# Design review: a helical minibinder against sulfur reduction protein DsrE

The binder covers a surface of sulfur reduction protein DsrE made up of a helix, a neighbouring strand, and parts of nearby loops and a second helix. Valine, alanine and methionine side chains form a nonpolar patch there, with threonine, lysine, arginine, histidine and tyrosine around it.

Target sequence: MPPGATRPPRRASRKTRTDGREADAMEKVTIVLHDPPYGTERVFNALRLAEALVSAGAAVRIFLYADSVVAAKKGHAPPRGFYNTAEMLAKLIGKGVEVRTCLTCTRARGLAQEDFIDGAVVGKTMDLARWVVEDGKVLVF

The starting binder has 63 residues and meets this surface with two helices joined by a loop.

Starting sequence: SSKAMKAEMEQEFDEMVEMFTRENEEAKRNPGSKKKPYSDKEHQALIQKARNVLEESLYRMFG

Backbone model:
Amino acid sequence: MPPGATRPPRRASRKTRTDGREADAMEKVTIVLHDPPYGTERVFNALRLAEALVSAGAAVRIFLYADSVVAAKKGHAPPRGFYNTAEMLAKLIGKGVEVRTCLTCTRARGLAQEDFIDGAVVGKTMDLARWVVEDGKVLVF
Amino acid sequence: SSKAMKAEMEQEFDEMVEMFTRENEEAKRNPGSKKKPYSDKEHQALIQKARNVLEESLYRMFG
């Protein structure tokens, strides 16, 4: 650390210097997903991260592009013992996470608003752009 | 086709930029409003941040 710095970076202390709850309460995170719900683990792991972020007090919003829109579809019936992305999303929604699916991607897959679980709302790239402008962190999977 | 989907997403982004810019100009014209305007530099930085996210998404979707 260079000498003469009046404010050396205390990143952990800066994050918790005033009130750790304030830093957590103001942390806003947008998560953007692309992969199909199954066949890779990216969506599963991103939803686990979203859960952990919510537990840590972050405000989380999730935007689904491409095949990931299917993660929010009603009627998932994976094999017993396998994760269910629609159930994971429903739990997150119940905790106040906003979830939107790309309109263009939804239509391309023959889906519409009524095909999604309650609280998953069809949206546009405009909605994501607003979240990116508003949120301090954006994680793209 | 993937080109048509990409073009639609890019058009949606352009519409967002127009709307965001219009909202910011309205905020500048109404100094008593609750919405505080972004400076020109702040506005452009936020547009570029959103563009970078869209470009990453387009890359993941279409390569």

Every structure and outcome described here is a computed prediction, and no binding has been measured. Each mutant is built from and compared with the incumbent, the best design up to that point.

## 1. p.Glu12Asp and p.Arg60Lys

In the binder's first helix, Glu12 hydrogen-bonds to target Thr104 and Thr125 and lies against Lys124. In the second, Arg60 contacts target His34, Val140 and Phe141, bonds to the Val140 backbone, and sits near the positive charge of target Arg42.

The mutant scores above the starting design and becomes the incumbent. Asp12 and Lys60 keep the packing but lose the hydrogen bonds. Lys60 is no longer close to Arg42, so reduced repulsion may contribute, although this comparison cannot separate the changes.

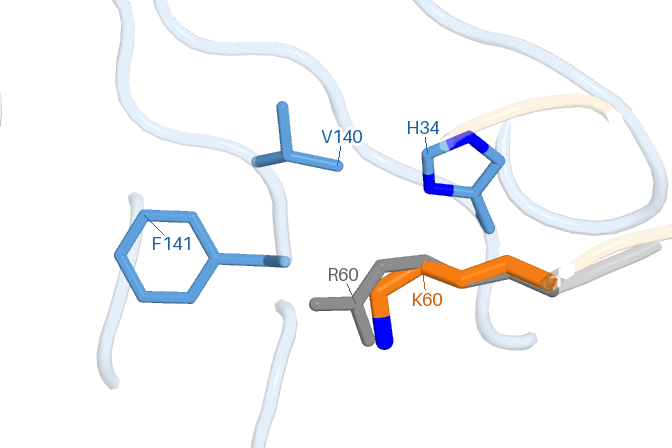
The p.Arg60Lys change, with the old side chain gray, the new one orange, and target His34, Val140 and Phe141 blue. In every panel, a dashed line is a polar contact in that particular model; the text counts only contacts that most of the models share.

## 2. p.Val53Leu

Binder Val53, in the second helix, rests against target Val132 and Val138. Leucine adds a carbon and moves the branch point outward.

The mutant falls far below the incumbent and is dropped. The model cannot place the binder reliably, so there are no new contacts to interpret. One possibility is that the site has little room for a longer side chain.

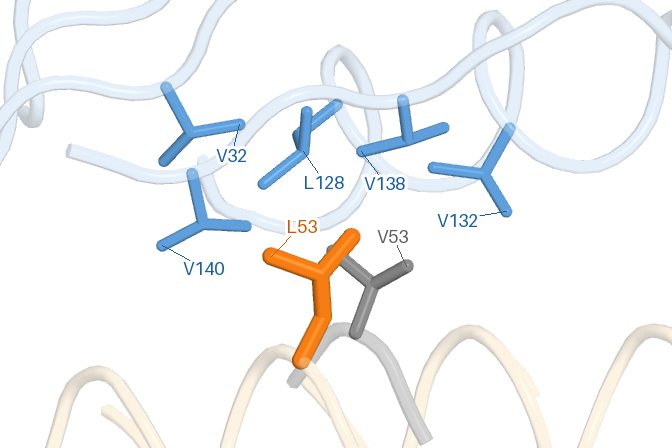
The p.Val53Leu change among target Val32, Leu128, Val132, Val138 and Val140.

## 3. p.Glu8Ile and p.Val53Asp

Glu8, early in the binder's first helix, touches and hydrogen-bonds to target Thr104. Binder Val53 contacts target Val132 and Val138.

Together the changes are predicted to destabilize the complex severely, and neither is kept. No dependable binding arrangement emerges. Burying a carboxylate among valines is usually costly, which makes Asp53 a suspect, but this pair alone cannot assign the blame.

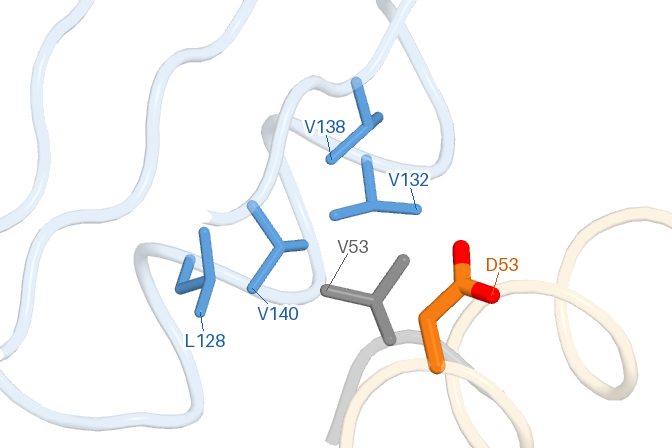
The p.Val53Asp change, laid onto the earlier design's pose, with target Leu128, Val132, Val138 and Val140.

## 4. p.Phe13Ile

Binder Phe13, in the first helix, leans on target Ala129. Isoleucine replaces its ring with a smaller, branched hydrocarbon.

This mutant scores above the incumbent and replaces it. Ile13 makes no lasting target contact, but binder Met9 now reaches target Thr104, and binder Phe20 reaches target Met126 and Ala129. Binder Asp12 loses its contact with target Lys124. Removing the ring may let the rest of the helix settle more comfortably.

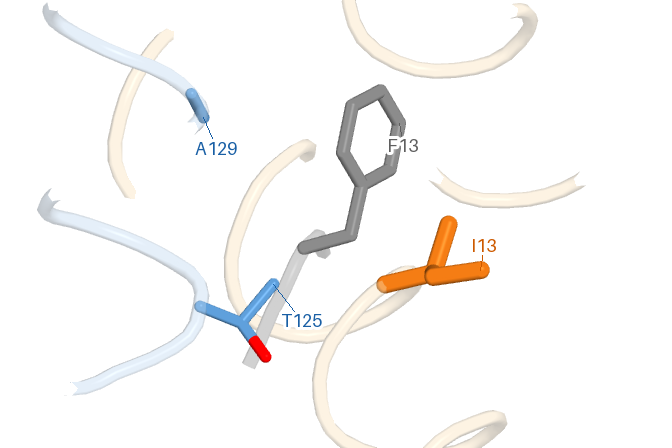
The p.Phe13Ile change beside target Thr125 and Ala129.

## 5. p.Asp12Glu

In the current incumbent, binder Asp12 touches and hydrogen-bonds to target Thr125. The change restores the original, longer acid.

The two designs score about level, so Asp12 stays. Glu12 makes the same contacts, suggesting that length matters little here. This points tentatively to Lys60 as the source of the gain in mutant 1, though position 13 has changed in between.

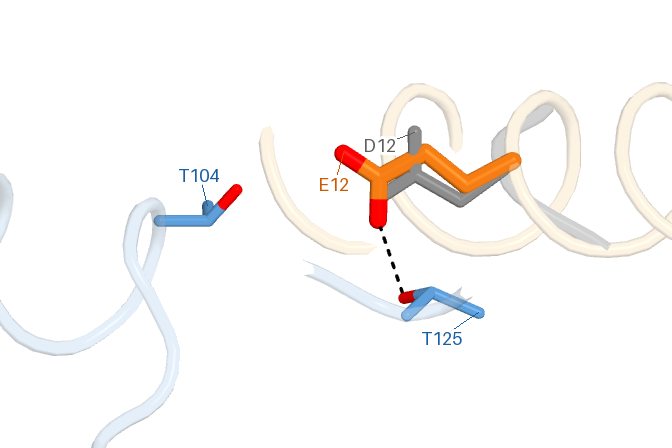
The p.Asp12Glu change with target Thr104 and Thr125.

## 6. p.Phe20Trp and p.Glu56Asp

Phe20, in the binder's first helix, covers target Met126, Ala129, Arg130 and Val133. Glu56, in the second, lies against target Val140.

The pair scores below the incumbent and is set aside. Trp20 retains only Ala129 and Val133, and Asp56 hardly reaches Val140. Binder Asp12 also loses its hydrogen bond to target Thr125, and binder Lys60 leaves target Phe141. The bulkier ring, the shorter acid or both could be loosening the fit.

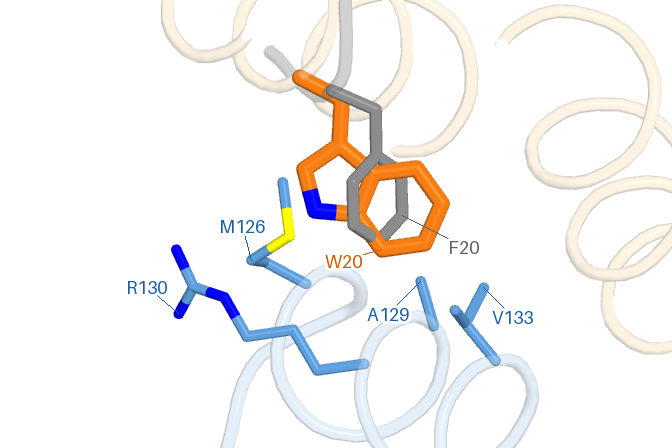
The p.Phe20Trp change with target Met126, Ala129, Arg130 and Val133.

## 7. p.Lys49Met

From the second helix, binder Lys49 lies along target Val132 and donates hydrogen bonds to the backbone of Val132 and Asp135. Methionine is similarly slender but has no amine.

A large destabilization is predicted, and Lys49 is retained. The mutant has no trustworthy docked position. The lysine amine probably anchors the binder to carbonyl oxygens at the end of the target helix, which methionine cannot do.

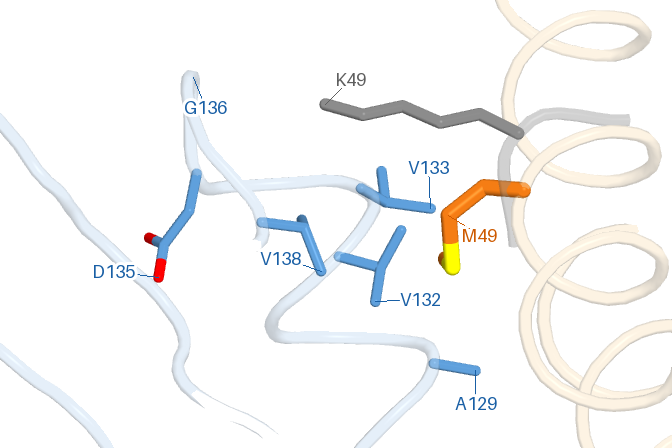
The p.Lys49Met change, laid onto the earlier design's pose, with target Ala129, Val132, Val133, Asp135, Gly136 and Val138.

## 8. p.Met16Phe

Binder Met16, in the first helix, contacts target Met126 and Ala129. The change exchanges a flexible chain for a flat aromatic ring.

The mutant scores far above the incumbent and is carried forward. Phe16 keeps those contacts and extends to target Arg130 and Val133, while binder Phe20 gives up Met126 and Ala129. Binder Asp12 trades its hydrogen bond to target Thr125 for packing and a salt bridge with target Lys124. Broader coverage of the target helix by one rigid ring is the likely benefit.

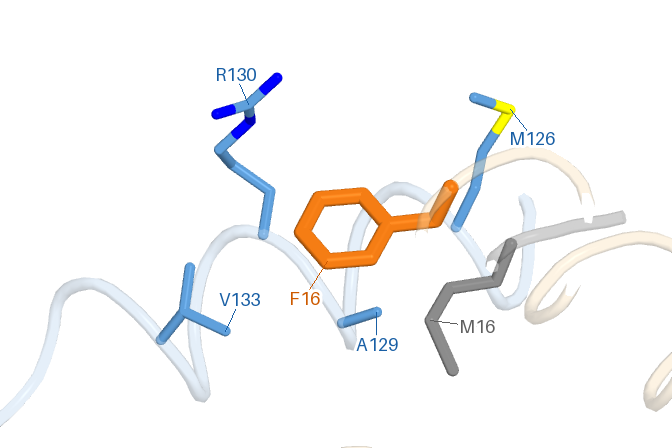
The p.Met16Phe change against target Met126, Ala129, Arg130 and Val133.

## 9. p.Glu8Thr

Binder Glu8, which touches and hydrogen-bonds to target Thr104, becomes a shorter, neutral residue.

The prediction is essentially unchanged, and the incumbent stands. Thr8 only grazes Thr104, so the original hydrogen bond appears to add little, perhaps because water competes for it.

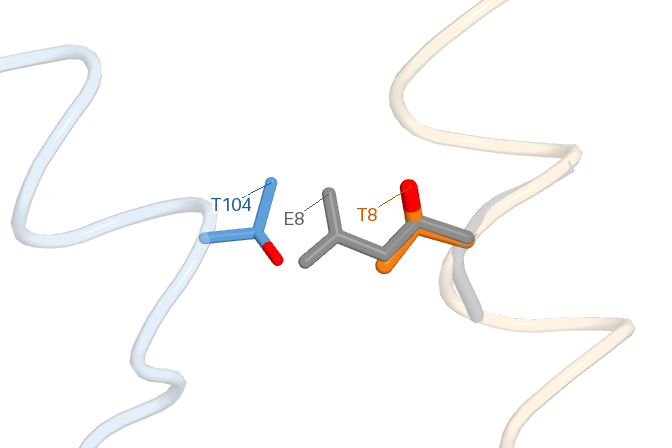
The p.Glu8Thr change next to target Thr104.

## 10. p.Met19Glu

Binder Met19, late in the first helix, rests on target Met126. Glutamate puts a negative charge there.

The mutant scores on a par with the incumbent and is not adopted. Glu19 replaces the Met126 contact with a salt bridge to target Arg130, and binder Lys35 no longer sits near that arginine. The better charge pairing may only offset the lost packing, or both may be minor.

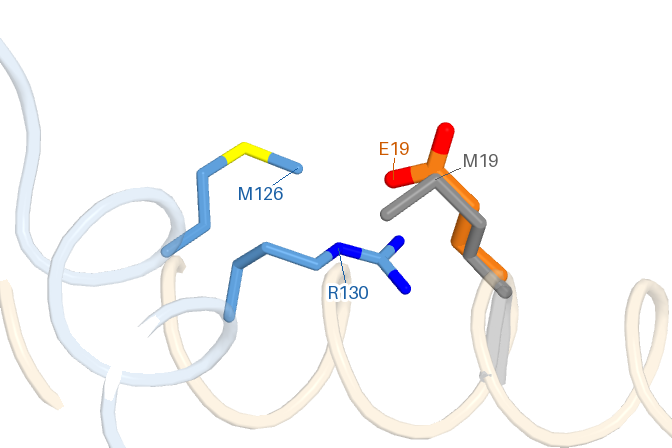
The p.Met19Glu change with target Met126 and Arg130.

## 11. p.Tyr38Leu

Tyr38, in the binder's connecting loop, just brushes target Val133. Leucine removes its ring and hydroxyl.

Predicted stability stays about the same, and Tyr38 remains. Leu38 has no persistent contact with the target, consistent with a position that contributes little to the interface.

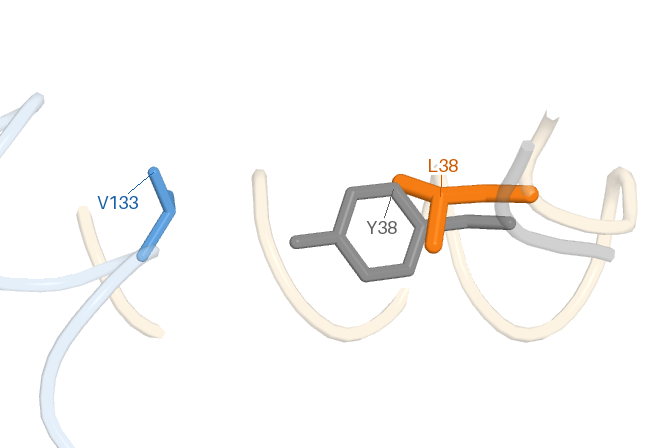
The p.Tyr38Leu change near target Val133.

## 12. p.Asp12Ser

Binder Asp12 now sits against target Lys124 and Thr125 and forms a salt bridge with the lysine. Serine is small, polar and uncharged.

Neither design scores clearly above the other, so Asp12 is kept. Ser12 still touches Thr125 and gains a hydrogen bond to the backbone of target Met126. The salt bridge seems dispensable, at least when another polar contact takes its place.

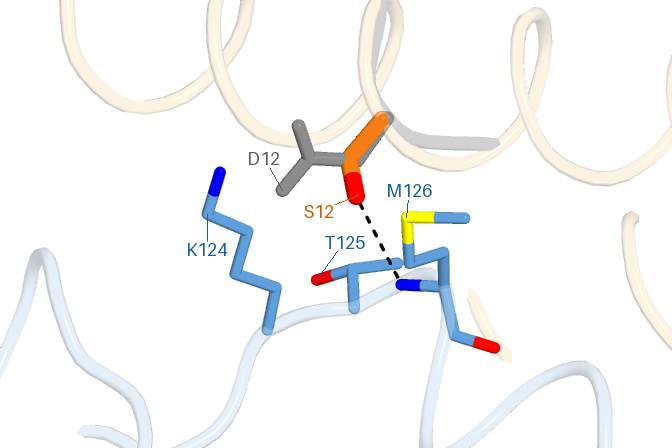
The p.Asp12Ser change with target Lys124, Thr125 and Met126.

## 13. p.Phe16Met and p.Lys60Arg

Both changes restore starting residues. Binder Phe16 spans target Met126, Ala129, Arg130 and Val133, while binder Lys60 meets target His34, Val140 and Phe141.

The result lies far below the incumbent, and both changes are discarded. Met16 no longer reaches Arg130 or Val133, and Arg60 misses Phe141. Binder Asp12 and Phe20 revert to their earlier contacts, and binder Glu8 stops packing against target Thr104. Given mutant 8, losing the ring could explain the drop, and any share due to Arg60 is unresolved.

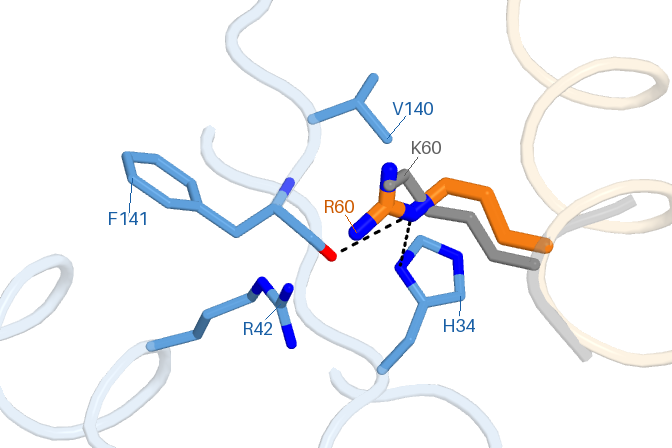
The p.Lys60Arg change with target His34, Arg42, Val140 and Phe141.

## 14. p.Phe16Trp

Binder Phe16, lying across target Met126, Ala129, Arg130 and Val133, is replaced by a larger aromatic residue.

Tryptophan is predicted to destabilize the complex, so Phe16 stays. Trp16 loses Arg130 but keeps the other contacts, and binder Lys35 is no longer near that arginine. Since both methionine and tryptophan score below phenylalanine, the site appears to select for shape more than bulk.

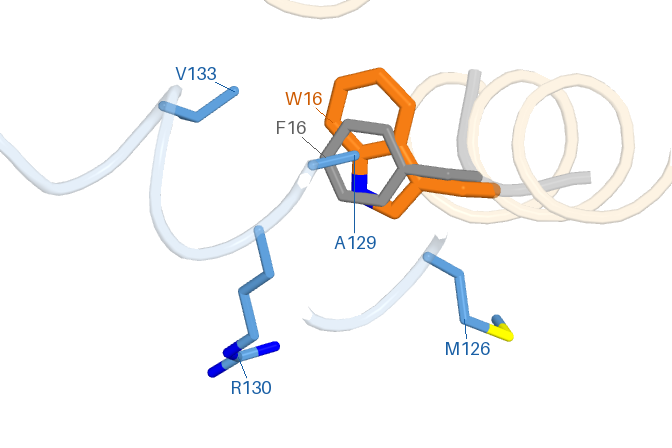
The p.Phe16Trp change against target Met126, Ala129, Arg130 and Val133.

## 15. p.Asp12Lys

This change reverses the charge of binder Asp12, which pairs with target Lys124 and touches Thr125.

The mutant scores far below the incumbent and is rejected. Lys12 contacts only Thr125. Binder Met5 and Glu8 lose their packing against target Cys105 and Thr104 respectively, although binder Leu54 gains target Leu128. Because serine is tolerated, the missing salt bridge is unlikely to be the whole cause. A long, positive side chain near Lys124 probably disturbs this end of the binder helix.

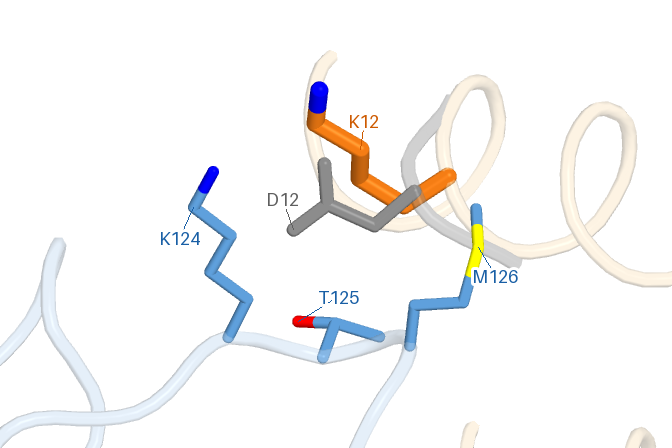
The p.Asp12Lys change with target Lys124, Thr125 and Met126.

## 16. p.Glu8Ile

Binder Glu8, the hydrogen-bond partner of target Thr104, again becomes isoleucine, this time with binder Val53 intact.

The outcome is close to a tie, and Glu8 is retained. Like threonine, Ile8 makes only glancing contact with Thr104. Its tolerance here implicates Asp53 in the large loss of mutant 3, although the incumbent has changed since then.

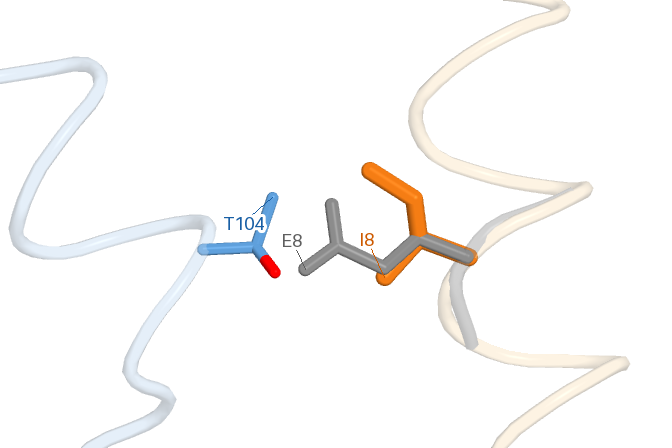
The p.Glu8Ile change next to target Thr104.

## 17. p.Met19Gln

Binder Met19, in contact with target Met126, becomes a neutral polar residue of similar length.

No appreciable shift is predicted, and the incumbent is unchanged. Gln19 merely skims target Met126 and Arg130. With neither firm packing nor a salt bridge it fares about as well as methionine or glutamate, suggesting that little depends on this position.

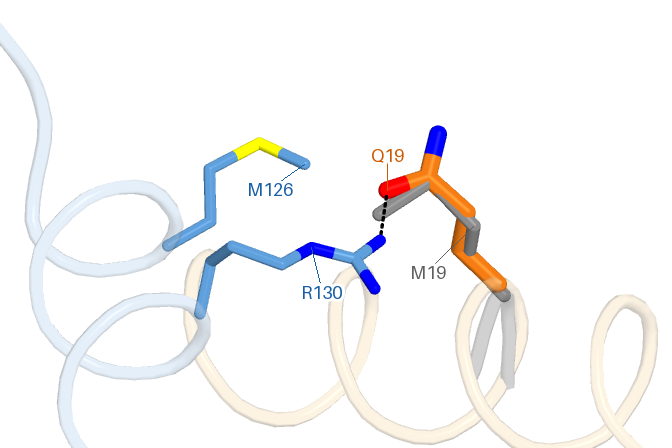
The p.Met19Gln change with target Met126 and Arg130.

## The best design and what the target favors

The best design is mutant 8, which carries p.Glu12Asp, p.Phe13Ile, p.Met16Phe and p.Arg60Lys. It scores far above the start, and its interface is predicted with confidence.

Final sequence: SSKAMKAEMEQDIDEFVEMFTRENEEAKRNPGSKKKPYSDKEHQALIQKARNVLEESLYKMFG

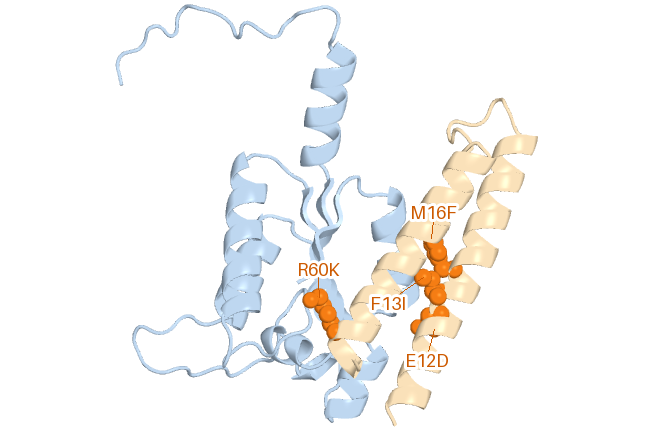
The whole final complex, with the target pale blue, the binder pale orange, and side chains that differ from the start as orange spheres.

On the binder's first helix, the predictions favor phenylalanine at position 16, covering target Met126, Ala129, Arg130 and Val133, and isoleucine over phenylalanine at nearby position 13. Position 12, beside target Lys124, accepts an acid or serine, but lysine should be avoided.

On the second helix, they favor Lys49 to bond with the target backbone at Val132 and Asp135, and compact, nonpolar Val53 against target Val132 and Val138. Methionine at 49, leucine at 53 and probably aspartate at 53 are strongly disfavored. Lysine is the tentative choice at 60, where arginine can approach target Arg42. Binder Phe20 and Glu56 are reasonable to keep, since tryptophan and aspartate together score lower there.

Binder positions 8, 19 and 38 tolerate the replacements tried and look like the safest places to vary. Binder Met5, Met9, Glu23, Leu46, Ala50, Leu54, Ser57 and Met61 also contact the target in the model, but their preferences are untested.